The target is a restriction endonuclease domain-containing protein from Acaryochloris.

Target sequence: MPAYDFEQQFVIGTHHEQTLDAYFQQYFWIEPASRQEQRQGIDRWFQAPDGSWMSVEYKADMTAGRTGNAFIETISVDVRAVQGWAYASEADVLAYYVPPRNSVWLICFMEFRQYLAEWHQRYPLRQIPNQGYCTEGLLVPLVLFGNIAFEVCRIGEWSH

Starting minibinder sequence: NNDDDDIVEEVREKYGTDDIDFLIQYMKVLVFIYQILEPRIIKELNEAKDAGDEEKEEETSNLLKRYQKLLKKAKKELKELEKEQ

Folding the sequences together gives this model.
Amino acid sequence: MPAYDFEQQFVIGTHHEQTLDAYFQQYFWIEPASRQEQRQGIDRWFQAPDGSWMSVEYKADMTAGRTGNAFIETISVDVRAVQGWAYASEADVLAYYVPPRNSVWLICFMEFRQYLAEWHQRYPLRQIPNQGYCTEGLLVPLVLFGNIAFEVCRIGEWSH
Amino acid sequence: NNDDDDIVEEVREKYGTDDIDFLIQYMKVLVFIYQILEPRIIKELNEAKDAGDEEKEEETSNLLKRYQKLLKKAKKELKELEKEQ
């Protein structure tokens, strides 16, 4: 059992996911996605007050608060040509959480993807080394998210 | 209270708060939610029409009308709330 890597991922991801759940439950009934759906980039199902559902991917970026840049993952595993979440996610909505800013950006994936071709030409590509492969992503200024997204502030303070 | 269905007043009562900044953000998130859902509902409506599924078309059309009404109401209440800032 690769318990060490699993437990580290679970602890880090669980805390951030719980924070987002605590905030968004004010608007939605929230169901965790199945394991199959999580492999497709869906972490949660949000049920709107009228009863309809939308799928949401949670991402947390501890670095973006300091650098001012989001990491838009375009390749997840380069040696196997696995697409990053920017292309591969099947969710309706991206919730891009920047914990040091106590805020989350809500982004419609359909609209988000219309910008990827432009961003590939304008912004630097960064490789993040892992064991035996690299993850690649675009460094896109957070201020550009304000053109296509909504920054939800003080989420820890305004959770009920 | 001017309306039986005043969203802002229901939020004030539910959370026991007069924090104008919290209320404005709550309404902004709600408006964003309805704006995201509307195009998806329109897409589902068009798919039902293309498939000839009359029951699904009726359900989706009614859902779209409800969303458009809620979006208009939420935008109006947000605009009024922002005047209080």

All structures and binding outcomes described here come from computed models of the complex, and none is a measurement.

## Step 1: Y26A

Y26A, in the binder's second helix, is predicted to weaken binding. The tyrosine packs against target Tyr27 and hydrogen-bonds to the backbone of target Gln26, whereas alanine only grazes target Glu111. A methyl group probably cannot replace the ring and its hydroxyl, and the starting design remains the reference.

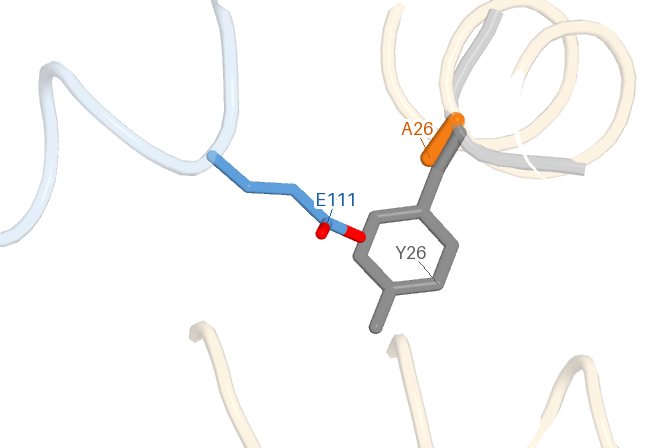
Y26A near target Glu111, with the old binder superposed on the new pose, the old side chain gray, the new one orange and the target blue. Throughout, dashed lines are the polar contacts of just the one model drawn; only those that persist from model to model count as bonds in the text.

## Step 2: V29L and P39L

Together, V29L and P39L in helix 2 are expected to enhance affinity greatly. Binder Leu29 keeps valine's contacts with target Tyr27 and Phe150, exchanging Val152 for Phe28. Binder Leu39 meets target Glu111, where proline had no steady partner. The pose shifts, bringing binder Phe22 and Gln25 against target Tyr27, and binder Leu30 against target Pro49.

Leucine may fill the aromatic patch better, and removing proline may regularize the helix, but the contributions cannot be separated. This design becomes the reference.

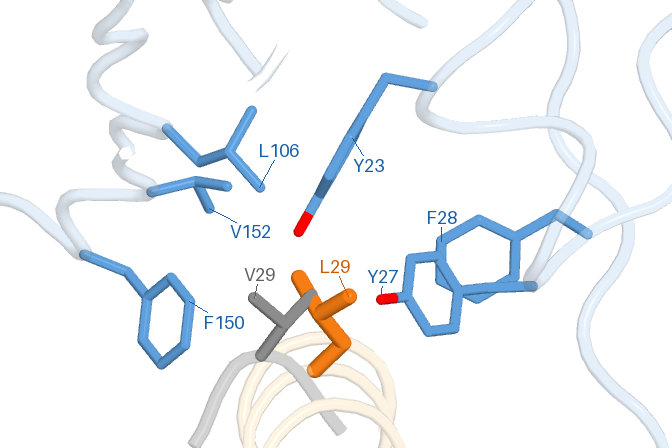
V29L among target Tyr23, Tyr27, Phe28, Leu106, Phe150 and Val152.

## Step 3: I36F and K43F

The calculation disfavors the pairing of I36F with K43F. In helix 2, binder Phe36 retains target Met54 and Cys108 but trades Val93 for Asp92, while binder Phe43 lies against target Met110 as lysine did. Binder Lys28 and Leu29 both leave target Phe150. Either new ring could be responsible, and neither is kept.

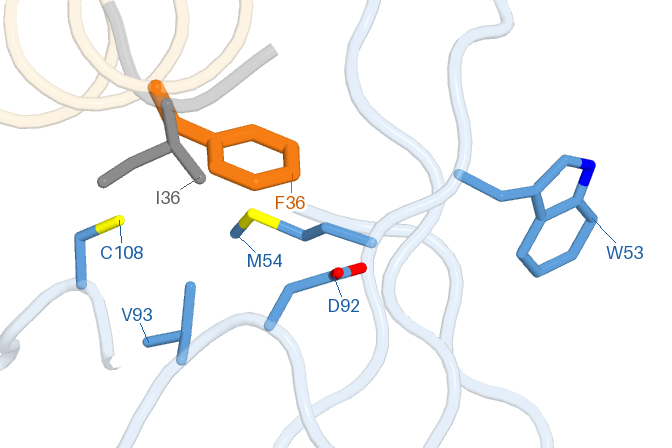
I36F beside target Met54, Asp92, Val93 and Cys108.

## Step 4: I36F

I36F alone also underperforms in silico. The ring again touches target Asp92 in place of Val93, and binder Ile33 loses target Met54. Branched isoleucine seems to fit this hydrophobic strand surface better than a flat ring does, and it is retained.

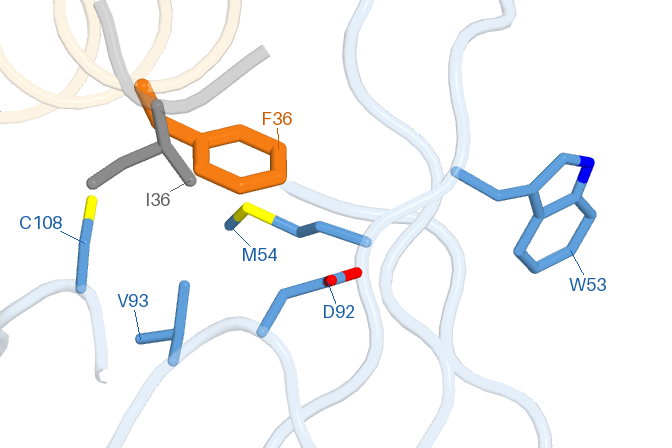
I36F with target Trp53, Met54, Asp92, Val93 and Cys108.

## Step 5: T60S

T60S, in helix 3, is computed to be favorable. Neither threonine nor serine contacts the target steadily, so any effect is presumably indirect. Binder Phe32 gains target Met54 and binder Ile33 gains target Ala48, while binder Lys28 moves from target Phe150 to Glu151. Other contacts are lost, leaving no clear explanation. The variant is the new reference.

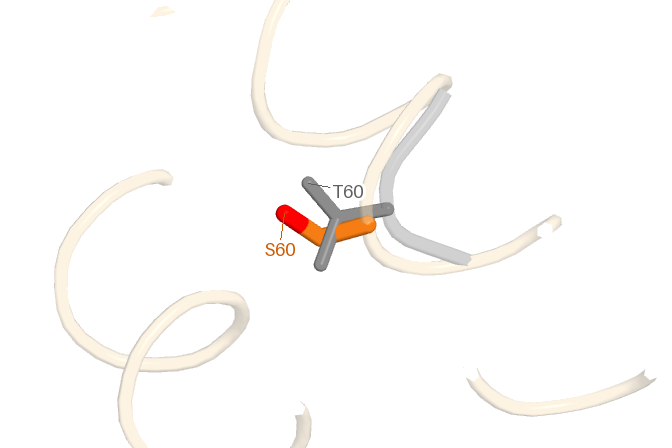
T60S, with no target residue close enough to be drawn.

## Step 6: R40Y

R40Y is expected to reduce affinity. From helix 2, binder Arg40 forms a salt bridge with target Asp92 and a hydrogen bond to the backbone of target Trp53. Tyrosine instead bonds to the backbone of target Asp92 and Met110, and binder Phe32 loses target Met54 and Val93. The new bonds apparently do not compensate, so arginine stays.

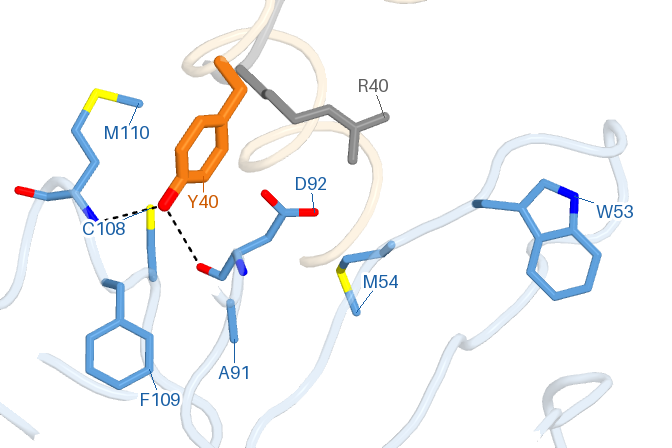
R40Y near target Trp53, Asp92, Cys108 and Met110.

## Step 7: K28E, L29F and L70Y

The combination of K28E, L29F and L70Y is predicted to weaken binding. In a shifted pose, binder Phe29 spreads across the target's aromatic patch, including Tyr23, Phe24 and Phe150. However, binder Glu28 leaves target Glu151 for Phe150, and binder Tyr70, in helix 3, loses leucine's contact with target Asp50. Broader packing at one position does not ensure a better design, and all three substitutions are dropped.

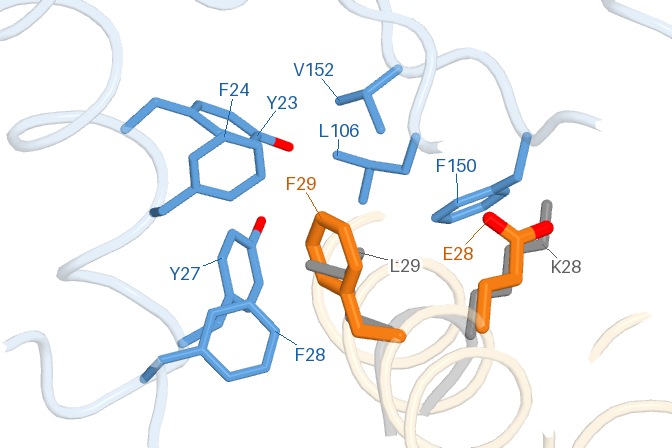
L29F and K28E beside target Tyr23, Phe24, Tyr27, Phe28 and Phe150.

## Step 8: R40K and E58K

R40K with E58K is computed to be unfavorable. Binder Lys40 preserves the salt bridge to target Asp92 but not the bond to the Trp53 backbone. Binder position 58, in helix 3, has no steady partner with either charge. The lost bond is a plausible cause, although this pair cannot establish it, and the reference is unchanged.

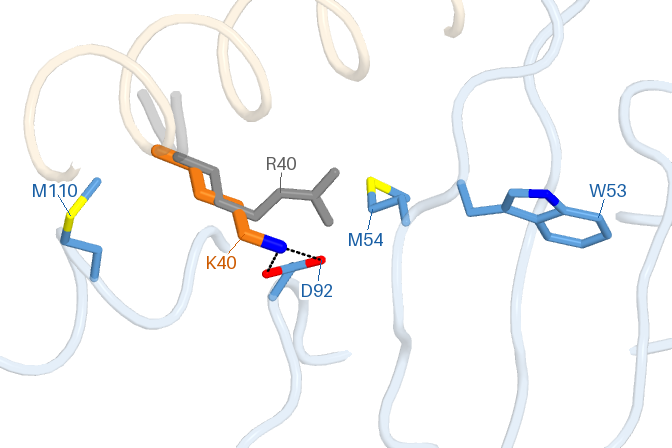
R40K near target Trp53, Met54, Asp92 and Met110.

## Step 9: I36W

With I36W, binding is predicted to weaken sharply. Tryptophan gives up isoleucine's contacts with target Val93 and Phe150 and meets Asp92. Binder Gln35 and Leu39 also lose target Phe150, and binder Phe32 loses target Met54. The indole is probably too bulky to let its neighbors seat, and it is discarded.

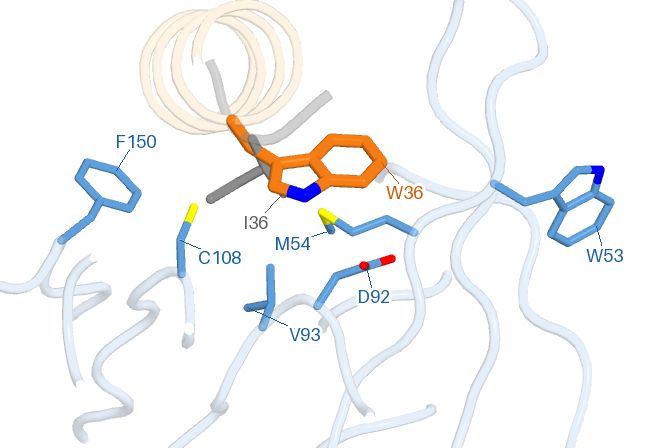
I36W among target Met54, Asp92, Val93, Cys108 and Phe150.

## Step 10: I36F

Now tested with Ser60 in the binder, I36F is again disfavored by the calculation and set aside. It loses target Val93 and Phe150 as tryptophan does, and binder Tyr34 parts from target Ala48 and Asp50. The milder penalty relative to tryptophan is consistent with a site of limited room.

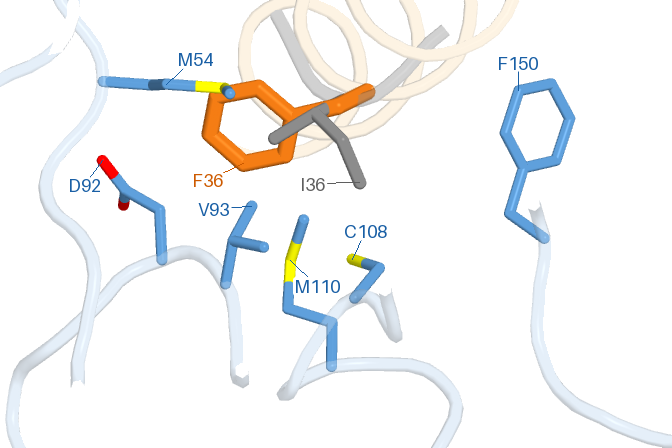
I36F with target Met54, Asp92, Val93, Cys108 and Phe150.

## Step 11: R40K

On its own, R40K underperforms the reference in silico and is not adopted. The salt bridge to target Asp92 survives, but the Trp53 backbone bond disappears, as does the packing of binder Phe32 on target Met54. Charge alone thus seems insufficient: arginine's guanidinium group can engage both the carboxylate and the backbone.

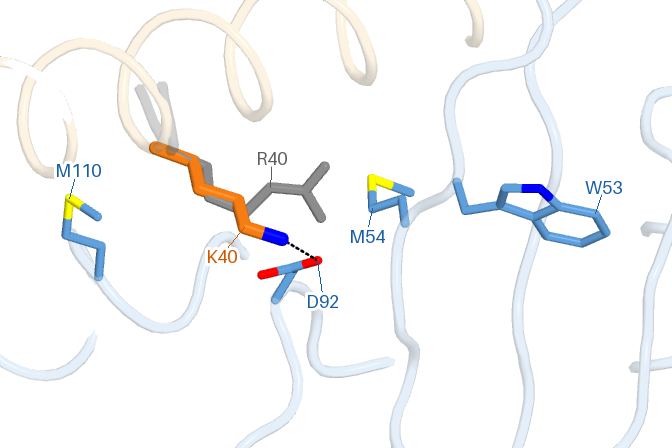
R40K beside target Trp53 and Asp92.

## Step 12: R40K and K43F

Combining R40K with K43F is expected to reduce affinity. Binder Lys40 again lacks the bond to target Trp53, and binder Phe43 merely takes over lysine's contact with target Met110. The ring offers no evident rescue, so the reference stands.

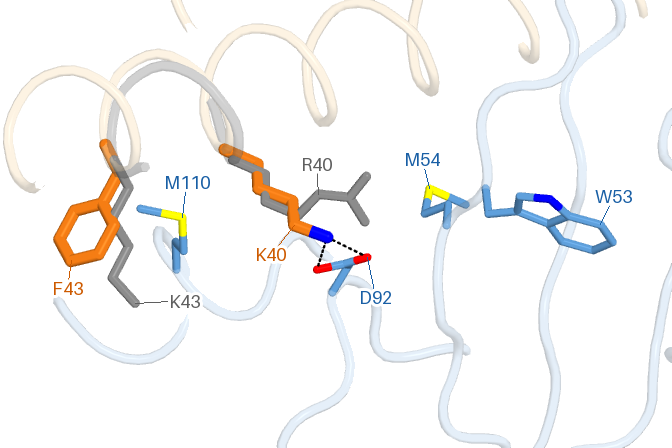
R40K and K43F near target Trp53, Met54, Asp92 and Met110.

## Step 13: R40M

The calculation strongly disfavors R40M. The binder adopts a different pose, with its Met40 against target Phe24, Tyr27, Glu151 and Cys153. Methionine can reproduce neither of arginine's polar interactions, which suggests that they help hold the helix in register. Arginine is kept.

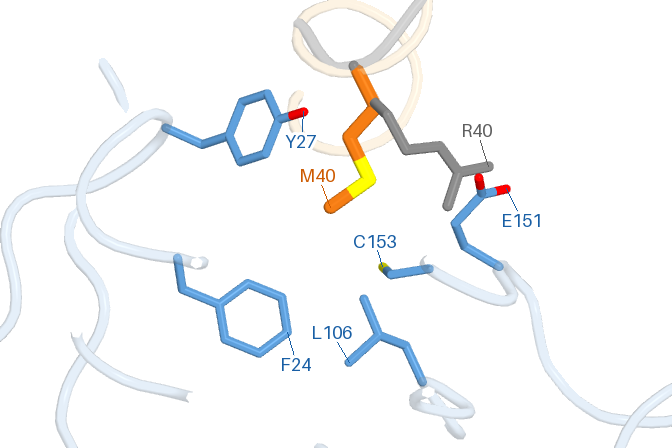
R40M near target Phe24, Tyr27, Glu151 and Cys153, with the old binder superposed on the new pose.

## Step 14: K28E and L29K

K28E with L29K leaves predicted binding about the same. Binder Glu28 places a like charge near target Glu151, but binder Lys29 forms a salt bridge with that glutamate, hydrogen-bonds to target Tyr23 and still packs on Tyr27 and Phe28. The effects may cancel, and the pair is not carried forward.

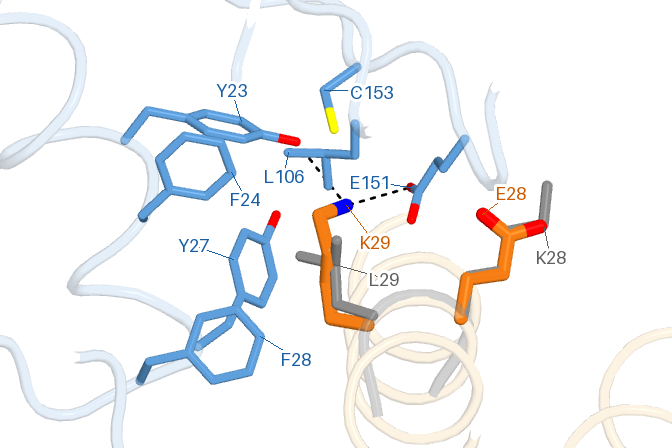
L29K and K28E beside target Tyr23, Tyr27, Phe28 and Glu151.

## Step 15: L39F

L39F is computed to be unfavorable. Binder Leu39 rests on target Phe150, whereas phenylalanine only brushes target Cys108, Met110 and Glu111, and binder Phe32 loses target Met54. The rigid ring appears unable to settle here, so leucine remains.

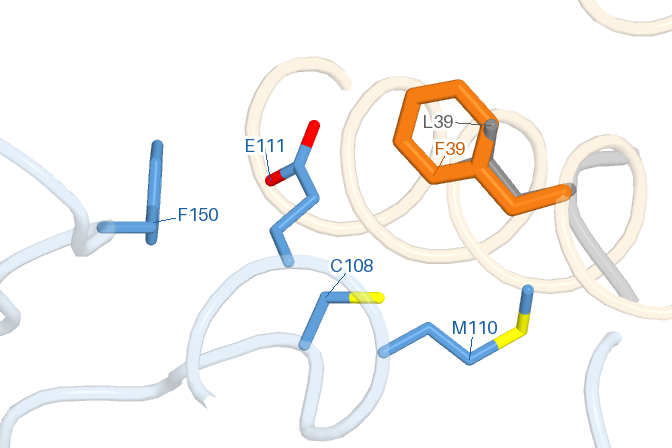
L39F among target Cys108, Met110, Glu111 and Phe150.

## Step 16: Y26A, I36F and R40K

Y26A, I36F and R40K together produce no clear change in predicted binding, although each is disfavored alone. The pose is different: binder Ala26 meets target Met110, binder Phe36 enters the patch around target Tyr27 and Phe28, and binder Lys40 pairs with target Glu151. New partners probably explain why the penalties do not add up. The reference is retained.

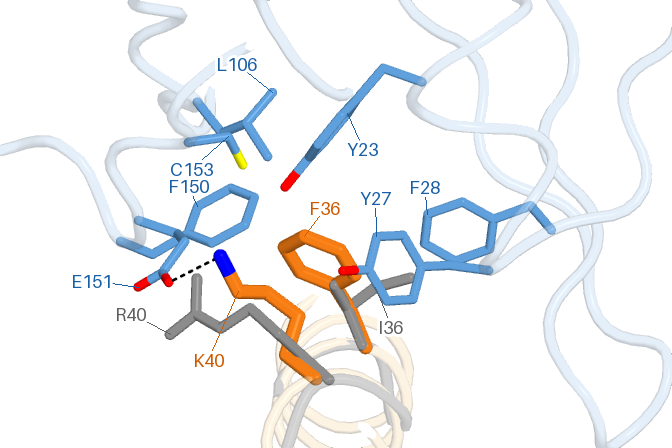
I36F and R40K near target Tyr27, Phe28, Phe150 and Glu151, with the old binder superposed on the new pose.

## Step 17: R12I, K28R and L39I

The variant carrying R12I, K28R and L39I outperforms the reference in silico. Binder Arg28 adds a salt bridge to lysine's packing on target Glu151, and binder Ile39 keeps target Phe150 while reaching Cys108 and Met110. Binder position 12, in helix 1, has no steady contact before or after. Charge pairing and closer hydrophobic fit are both plausible contributors, though neither is isolated. All three substitutions are kept.

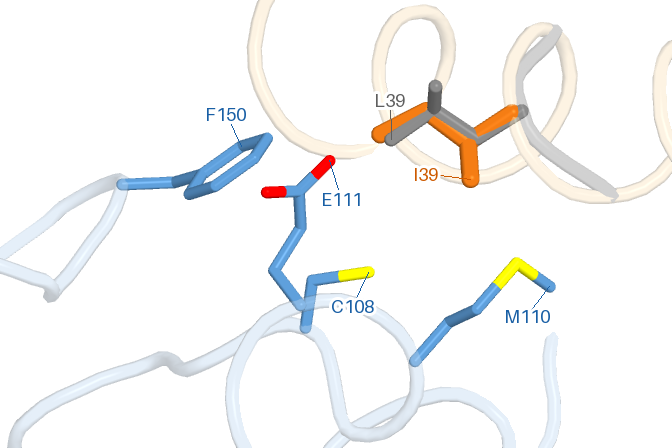
L39I with target Cys108, Met110, Glu111 and Phe150.

## The final design and the target's preferences

The design from step 17 is the best overall, carrying R12I, K28R, V29L, P39I and T60S. It is predicted to bind far more strongly than the start, with a confidently modeled interface.

Final sequence: NNDDDDIVEEVIEKYGTDDIDFLIQYMRLLVFIYQILEIRIIKELNEAKDAGDEEKEEESSNLLKRYQKLLKKAKKELKELEKEQ

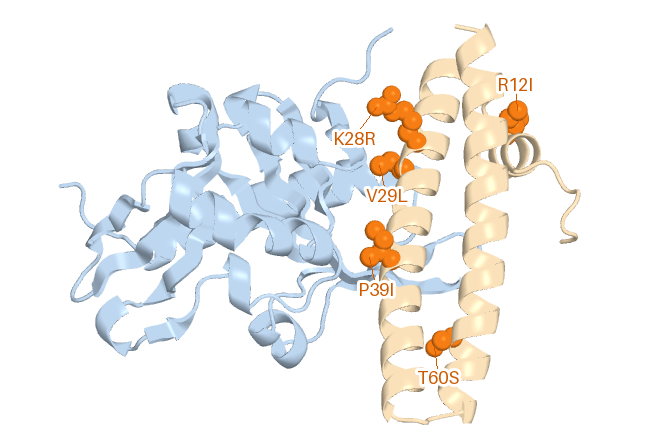
The final complex, with the target pale blue, the binder pale orange and side chains that differ from the start as orange spheres.

The predictions favor a binder whose second helix lays hydrophobic side chains along the target. Binder Tyr26 and Leu29 cover target Tyr27 and Phe28, while binder Phe32, Ile33, Ile36 and Ile39 cover the surface formed by target Met54, Val93, Leu106, Cys108 and Phe150. Positions 36 and 39 appear to suit branched aliphatic residues.

Polar contacts border this core. The calculations favor arginine at binder position 40, reaching both target Asp92 and the Trp53 backbone, and more tentatively a positive charge near target Glu151, supplied by binder Arg28. Binder Tyr34, Arg66, Tyr67 and Leu70 complete the interface around target Asp50 and Ser52. In this pose, the predictions argue against aromatic rings at binder positions 36 and 39, alanine at 26, and lysine, tyrosine or especially methionine at 40.